# Minibinder mutations against the ddx5 helicase C-terminal domain

The target was the helicase C-terminal domain of the probable ATP-dependent RNA helicase ddx5 from Dictyostelium discoideum.

Target sequence: KKPRALIKLLSEPQFKEKKKTIVFFNKIKELKRISIMLLKSNIKHDTIFGNIDQELREKLINKFSSSRSTLLLSTDIIGRGIHIDDIFNIINYDFPRSLEQYCHRVGRAGRSDKVVNPKAFSFLTNSDSYLVEPFVQFLKDQHQNISIPFLKLC

Starting binder: MIVLIELTARPLDPDQVPRARRRLRQLERLRAAASPRVRRFLDFFIEVFRLFGRRGYELDPTIRVVD

Structure prediction before any mutation:
């Protein structure tokens, strides 16, 4: 059900103001599957993944950089040597496999003064969802001393 | 079940720096007491909290269950 969750997420106001968003995938096959679903839902996007022609890659990066496209589905290859400083949203459709990948993906958000309150989203599925419990407990403990509006815990 | 973790970066107000440091120390203490798999998972968040902190931002996490 993760594909439907992504489409529902993309309908939220954070993504409707033409705010640049990159959705990261661990696997090309799933990226392609989701791209088809987005097309059927009339959600404009571009894709960049490892075996793409270099001229097309540069064209798509320029299109995204100039804001002629605001939703990009990609694997981690896009991040190497590419600097786009007005990215508002990062979505980890797949949780990254390493700390290095995580920091590279999430650290792309909000690199310009023009990006206000950038966000990073990460999906975890059933087999890994228990990993967040200590983090959830951390958030609840902070609530006891200071009211923190983001402490909406599962 | 699908869990969605959302991190929002907000400029760190100077009077909130002590609170932000306390929050990070608490997360580090949870990491120190955790099993190896949970510790590795917490390291993802600790490191990105540090990354954004160096940029003058505090991260506000929220967690929700999505259908």
């Amino acid at each position: 059900k993760k594909p439907r969750a992504l489409i529902k997420l993309l309908s939220e106001p954070q993504f409707k103001e033409k705010k640049k968003t990159i959705v990261f995938f661990n696997k090309i096959k799933e990226l392609k599957r989701i791209s088809i679903m987005l097309l059927k839902s009339n959600i404009k996007h571009d894709t960049i993944f490892g075996n793409i022609d270099q001229e097309l890659r540069e064209k798509l990066i320029n299109k995204f950089s100039s804001s002629r496209s605001t939703l990009l589905l990609s694997t981690d290859i896009i991040g190497r040597g590419i600097h786009i400083d007005d990215i508002f949203n990062i979505i980890n459709y797949d949780f990254p496999r390493s700390l290095e990948q995580y920091c590279h993906r999430v650290g792309r958000a909000g690199r310009s003064d023009k990006v206000v309150n950038p966000k990073a989203f990460s999906f975890l599925t059933n087999s890994d969802s228990y990993l967040v419990e200590p983090f959830v407990q951390f958030l609840k403990d902070q609530h006891q001393n200071i009211s923190i509006p983001f402490l909406k815990l599962c | 079940m699908i869990v969605l973790i959302e991190l929002t970066a907000r400029p760190l107000d100077p009077d909130q720096v002590p609170r932000a440091r306390r929050r990070l120390r608490q997360l580090e203490r949870l990491r120190a007491a955790a099993s190896p798999r949970v510790r590795r998972f917490l390291d993802f968040f600790i490191e990105v909290f540090r990354l954004f902190g160096r940029r003058g931002y505090e991260l506000d996490p929220t967690i929700r269950v999505v259908d």

All structures and binding outcomes here were computed, with no measurements behind them.

## Round 1: I5V, E6Y, L7V, V65L

Following I5V, E6Y, L7V and V65L, the binder was predicted to bind far less tightly than the starting sequence, which remained the working design. Both new valines kept the binder's first strand hydrogen-bonded to the backbone of target S122 and A120, and L65 reached target F150 and L153. Uncharged Y6, however, lost the salt bridge to target K119, one plausible cost.

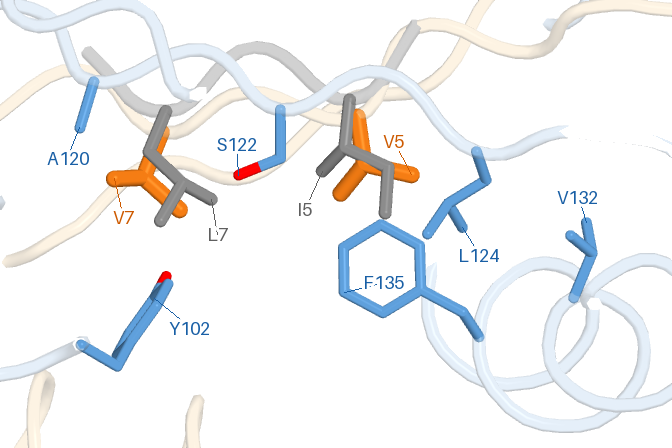
Binder I5V and L7V, with old side chains in gray and new in orange, beside target Y102, A120, S122, L124 and F135 in blue. Each close-up shows one of several predicted models, with close polar atoms joined by dashes; the text counts only contacts that most of the models share.

## Round 2: I2F, L4Y, L27I, R55W

The I2F, L4Y, L27I, R55W variant engaged the target far less strongly in the model than the working design did. Binder L4 had rested against target L9, F121 and F123, and binder R55 had hydrogen-bonded to the target backbone at G107 and A109. The variant could not be placed reliably, so its contacts offered no explanation.

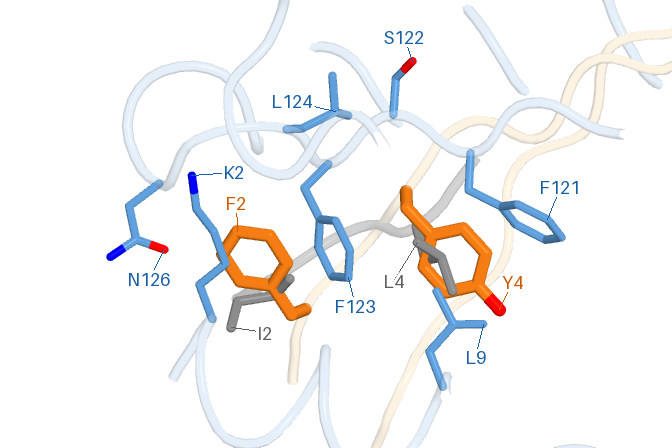
Binder I2F and L4Y with target K2, L9, F121 and F123.

## Round 3: L27P, V38E

L27P and V38E likely made a poorer binder than the working design. Binder P27 kept target F138 but lost F135, and proline tends to disrupt helices. Binder E38 brought a charge against target Y130, L131 and P134, a largely nonpolar patch that may have suited valine better.

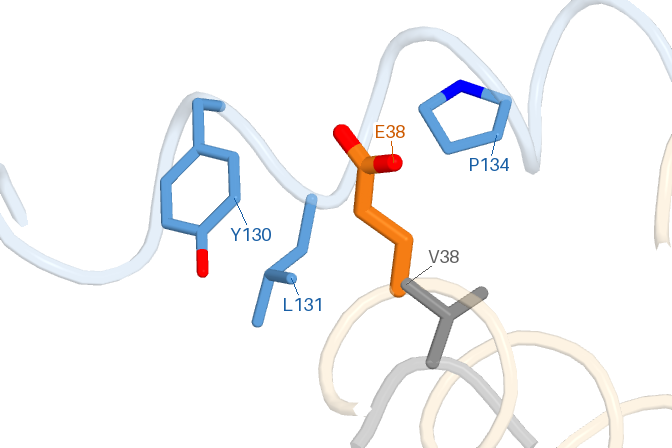
Binder V38E with target Y130, L131 and P134.

## Round 4: L4Q, R23K, Q26E, F45L

After L4Q, R23K, Q26E and F45L, predicted binding was much weaker. Binder Q4 set a polar amide among hydrophobic target L9, F121 and F123, while binder E26 sat near the like charge of target D141. Binder K23 lost target Q142, and binder L45 lost target F95. Any of these could have contributed.

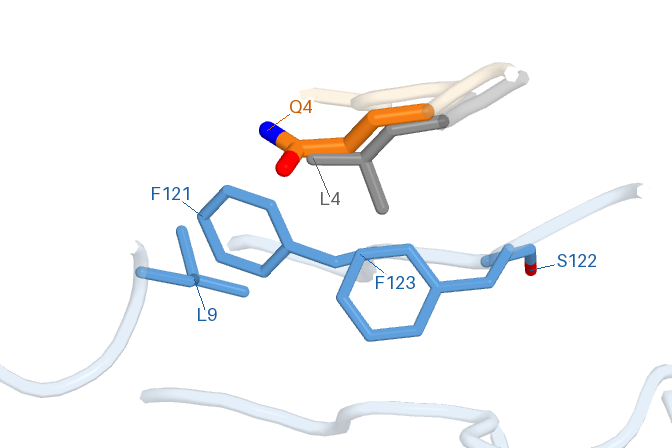
Binder L4Q with target L9, F121 and F123.

## Round 5: F41R, F45V

The F41R, F45V variant was computed to engage the target far less strongly than the working design. From the binder's second helix, F41 had covered target F95, L124, L131 and V132, whereas arginine met only Y130 and L131. Binder V45 kept target F135 but not F95. This hydrophobic surface probably preferred large nonpolar rings.

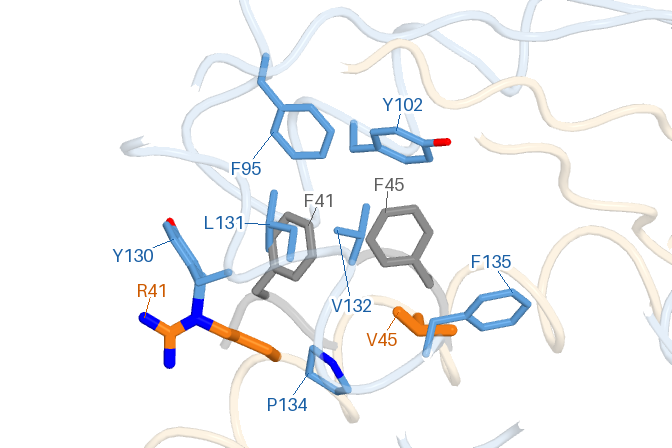
Binder F41R and F45V with target F95, Y130, L131, V132 and F135.

## Round 6: M1S, I5V, A9G, V65P

With M1S, I5V, A9G and V65P, the binder was expected to bind far less tightly. Binder S1 kept some hydrogen bonding to target N126, but V5 lost target V132 and G9 stopped packing against target P118. Binder P65 made no lasting contact, though proline and glycine may both have destabilized their strands.

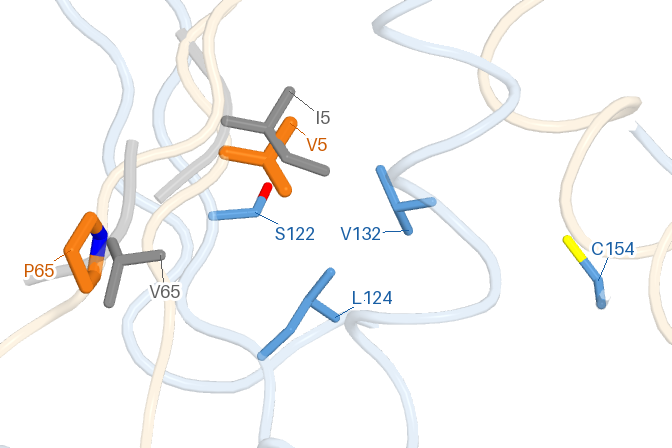
Binder I5V and V65P with target S122, L124, V132 and C154.

## Round 7: E6D, L42I, F44I, R55K

Following E6D, L42I, F44I and R55K, modelled binding fell sharply. The shorter binder D6 lost the salt bridge to target K119, and I44 gave up target F95 and S98. Binder K55 bonded to the backbone of target G107 but no longer A109, while binder I42 only grazed target P134. Several losses may have added up.

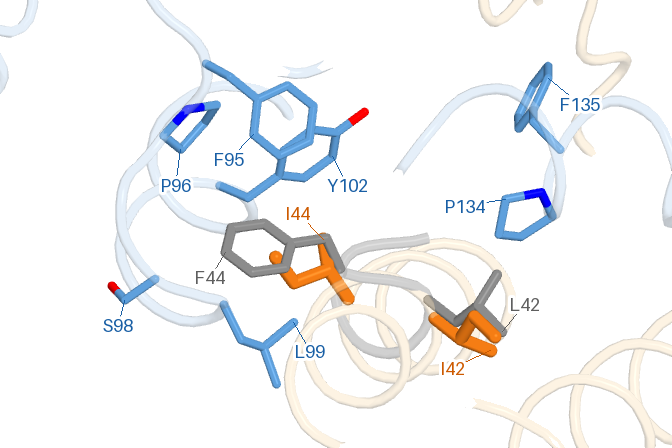
Binder F44I and L42I with target F95, S98, L99, Y102 and P134.

## Round 8: L30I, E47P

The L30I, E47P variant was predicted to engage the target far more weakly than the working design. Binder I30 added target F150 and L151, while P47 lost target C103. Proline lacks the backbone NH that a helix needs, so it may have distorted the binder's second helix.

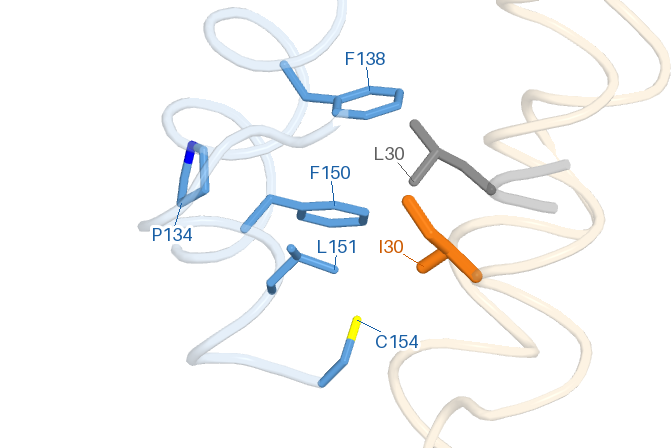
Binder L30I with target F138, F150 and L151.

## Round 9: R19H, R37K, L42A, F49W

R19H, R37K, L42A and F49W gave a poorer predicted binder. Binder R37 had formed a salt bridge with target D128 and a hydrogen bond with target Y130. Lysine made neither, perhaps for want of arginine's broad guanidinium group. Binder A42 picked up target F138, and binder H19 and W49 had no stable partners on the target.

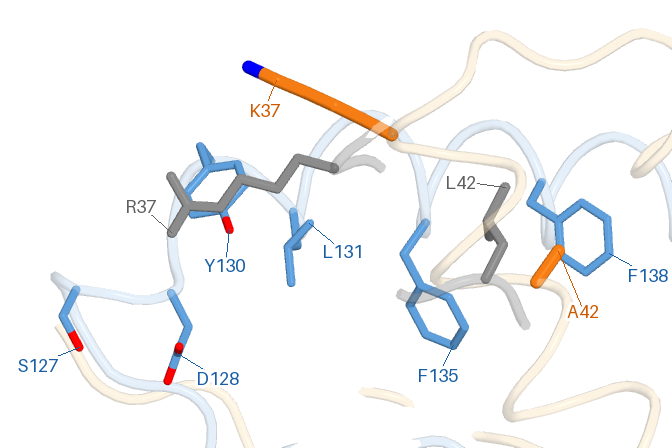
Binder R37K and L42A with target D128, Y130, L131 and F138.

## Round 10: F44I, R55G

After F44I and R55G, the binder was computed to bind far less tightly. Binder I44 held target L99 and Y102 but, lacking the ring's reach, missed F95 and S98. Binder G55 had no side chain to bond to the target backbone at G107 and A109, and may also have loosened its helix.

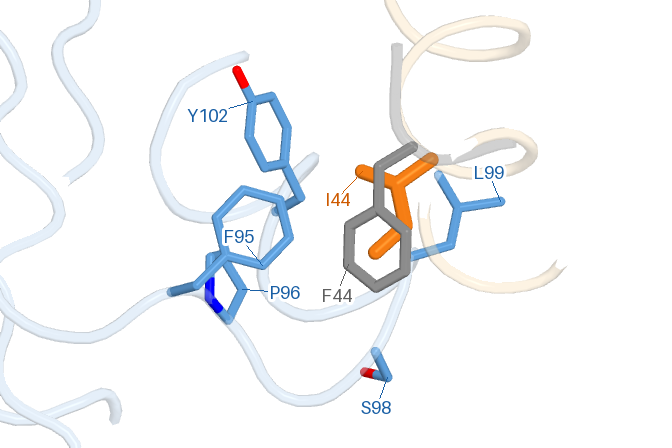
Binder F44I with target F95, S98, L99 and Y102.

## Round 11: M1S, T8S

The M1S, T8S variant engaged the target about as strongly in the model as the working design, which stayed unchanged. Binder S1 retained backbone pairing with target N126. Binder S8 still touched target K119 but lost the hydrogen bond to it, suggesting that this bond mattered little.

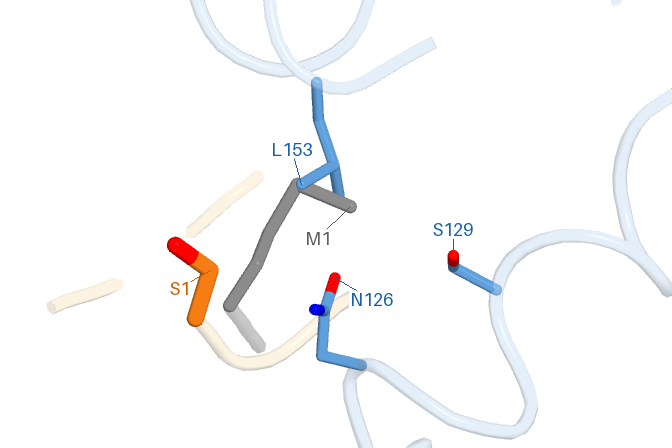
Binder M1S with target N126, S129 and L153.

## Round 12: E6D, F45L

E6D and F45L made a far poorer predicted binder than the working design. This time binder D6 kept the salt bridge to target K119, so that pairing alone was not enough. Binder L45 lost target F95, and binder R37 separated from target D128. Thinner hydrophobic packing was one possible cause.

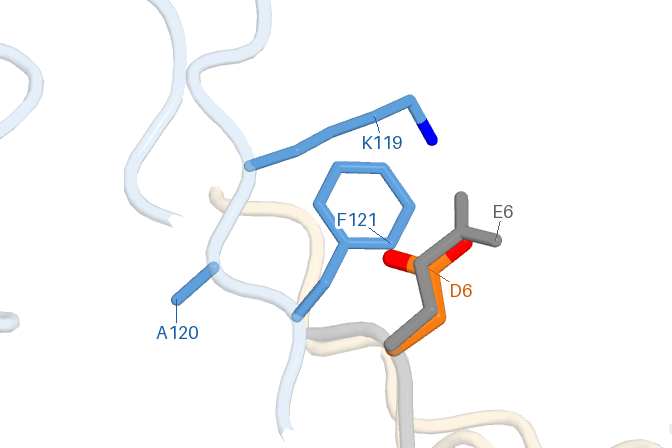
Binder E6D with target K119, A120 and F121.

## Round 13: V38E, F41V

Following V38E and F41V, the binder was expected to bind less tightly. Binder E38 placed a carboxylate against nonpolar target P134. Binder V41 touched target Y130 and L131 but lost F95, L124 and V132, suggesting that covering this patch took size as well as hydrophobicity.

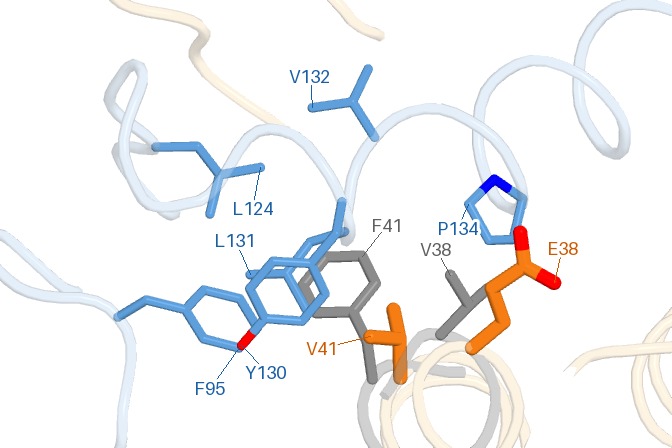
Binder F41V and V38E with target F95, L124, L131, V132 and P134.

## Round 14: L4M, R37Y

The L4M, R37Y variant was modelled as engaging the target less strongly than the working design. Binder M4 kept leucine's hydrophobic partners. Binder Y37 lay against target Y130 without the former hydrogen bond or the salt bridge to target D128, the more visible loss, although neither mutation was tested alone.

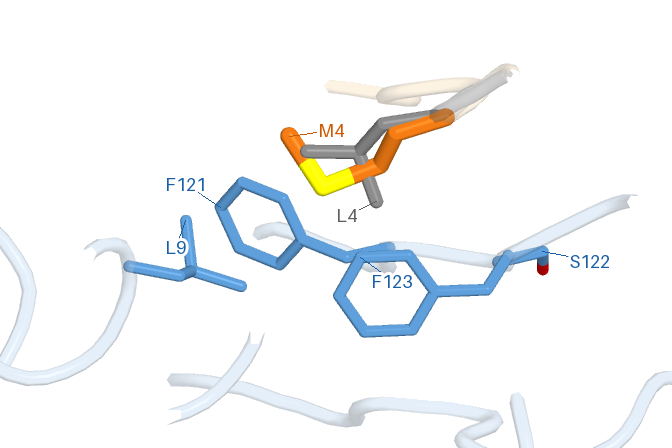
Binder L4M with target L9, F121 and F123.

## Round 15: L4F, E6K

L4F and E6K yielded a much poorer binder by prediction. Binder F4 kept target F121 and F123 but lost target L9. Binder K6 replaced the salt bridge to target K119 with neighbouring positive charges, which probably repelled each other.

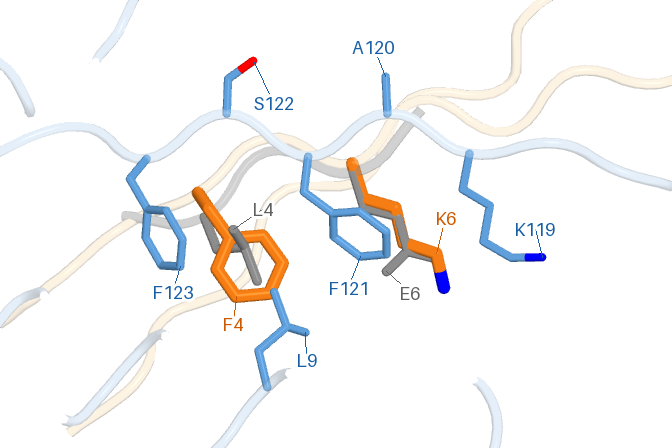
Binder L4F and E6K with target L9, K119, F121 and F123.

## Round 16: P11R, F44Y

With P11R and F44Y, the binder was predicted to bind more tightly, and both mutations entered the working design. Binder P11 had only brushed target N117, whereas arginine formed a salt bridge with target D113. Binder Y44 preserved the ring contacts with target F95, S98, L99 and Y102 and added a hydrogen bond to the S98 backbone. Either gain could have helped.

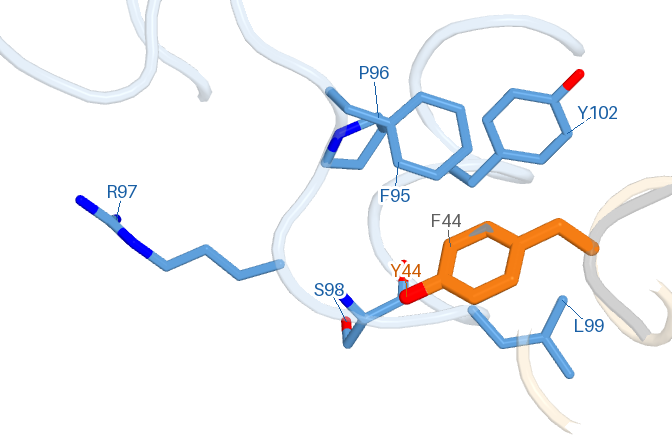
Binder F44Y with target F95, S98, L99 and Y102.

## Round 17: L4F, L7I

The L4F, L7I variant was computed to engage the target less strongly than the updated working design. Binder F4 still met target L9, F121 and F123, and binder I7 still paired with target A120, so local contacts did not explain the result. Elsewhere, binder M1 lost backbone pairing with target N126, and binder R37 its salt bridge to target D128.

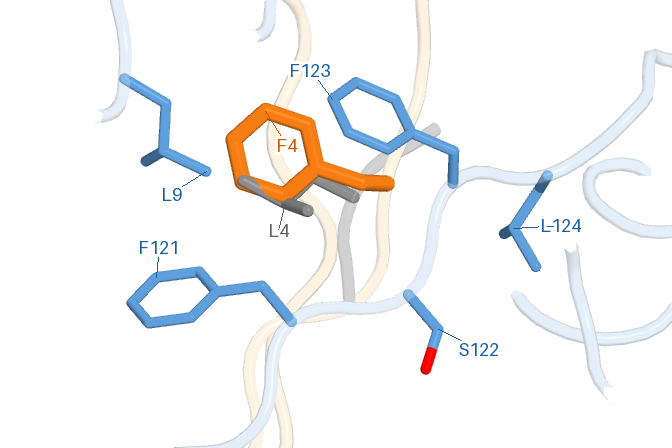
Binder L4F with target L9, F121 and F123.

## Round 18: F52Y, D60N

F52Y and D60N left predicted binding on par with the working design, and neither was kept. Binder Y52 traded packing against target G107 for hydrogen bonds to the target backbone at V106 and A109, with no evident net benefit. Binder position 60 only skimmed target Q144 in either form.

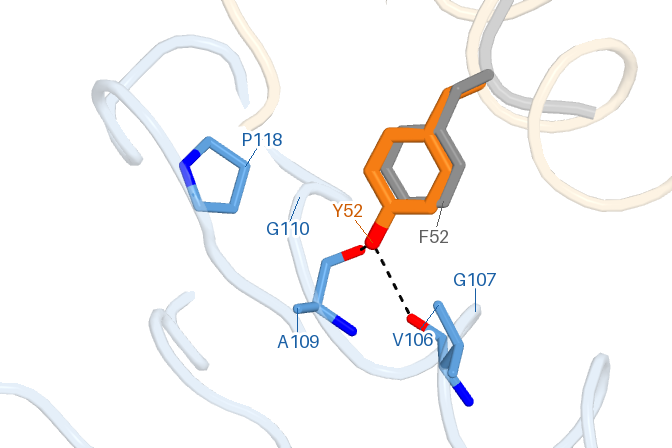
Binder F52Y with target V106, G107 and A109.

## Round 19: M1S, V3Y, Q26R, P61V

Following M1S, V3Y, Q26R and P61V, the binder was expected to bind more tightly, and all four mutations were kept. Binder S1 held a backbone hydrogen bond to target N126, and Y3 spread across hydrophobic target L124, V132 and V136. Binder R26 exchanged target F138 and Q142 for F150. Binder V61, with the backbone NH that proline lacked, paired the binder's second strand with target F150 and K152. The new packing and pairing plausibly helped, though no mutation could be credited alone.

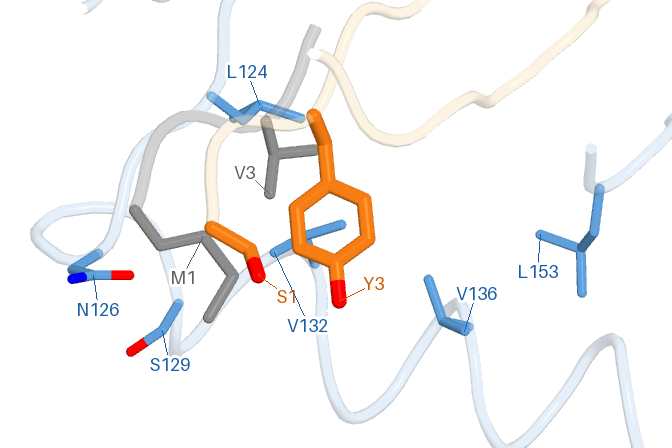
Binder V3Y and M1S with target L124, N126, V132 and V136.

## The final design and what the predictions favored

The best design overall came from round 19 and carried M1S, V3Y, P11R, Q26R, F44Y and P61V. It was predicted to bind better than the start, with a confidently modelled interface.

Final binder: SIYLIELTARRLDPDQVPRARRRLRRLERLRAAASPRVRRFLDYFIEVFRLFGRRGYELDVTIRVVD

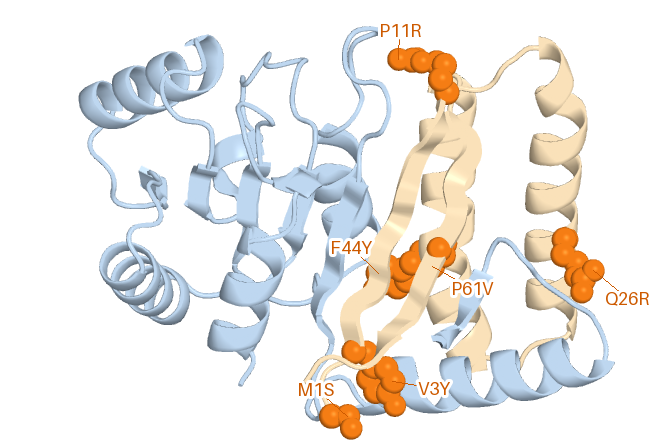
The final complex, with the target in pale blue, the binder in pale orange and side chains that differ from the start as orange spheres.

The predictions favored backbone pairing along two binder strands: positions 3, 5, 7 and 9 against target L124, S122, A120 and P118, and positions 61 and 63 against target F150, K152 and C154. The first strand did best with tyrosine at 3, leucine at 4 against target F121 and F123, isoleucine at 5, glutamate at 6 for target K119, and arginine at 11 for target D113.

On the binder's second helix, they favored aromatic rings at 41, 44 and 45 over target F95, Y102 and F135, nonpolar valine at 38, and arginine at 55 for the target backbone at G107 and A109. The salt bridge from binder R37 to target D128 vanished in many poorer variants, but the final design lacked it too.

Disfavored variants put proline in a binder helix, charge at 38 or 41, smaller side chains at 41, 44 or 45, or replacements at 4, 6, 37 or 55. Because mutations always came in groups, each of these preferences remained an inference.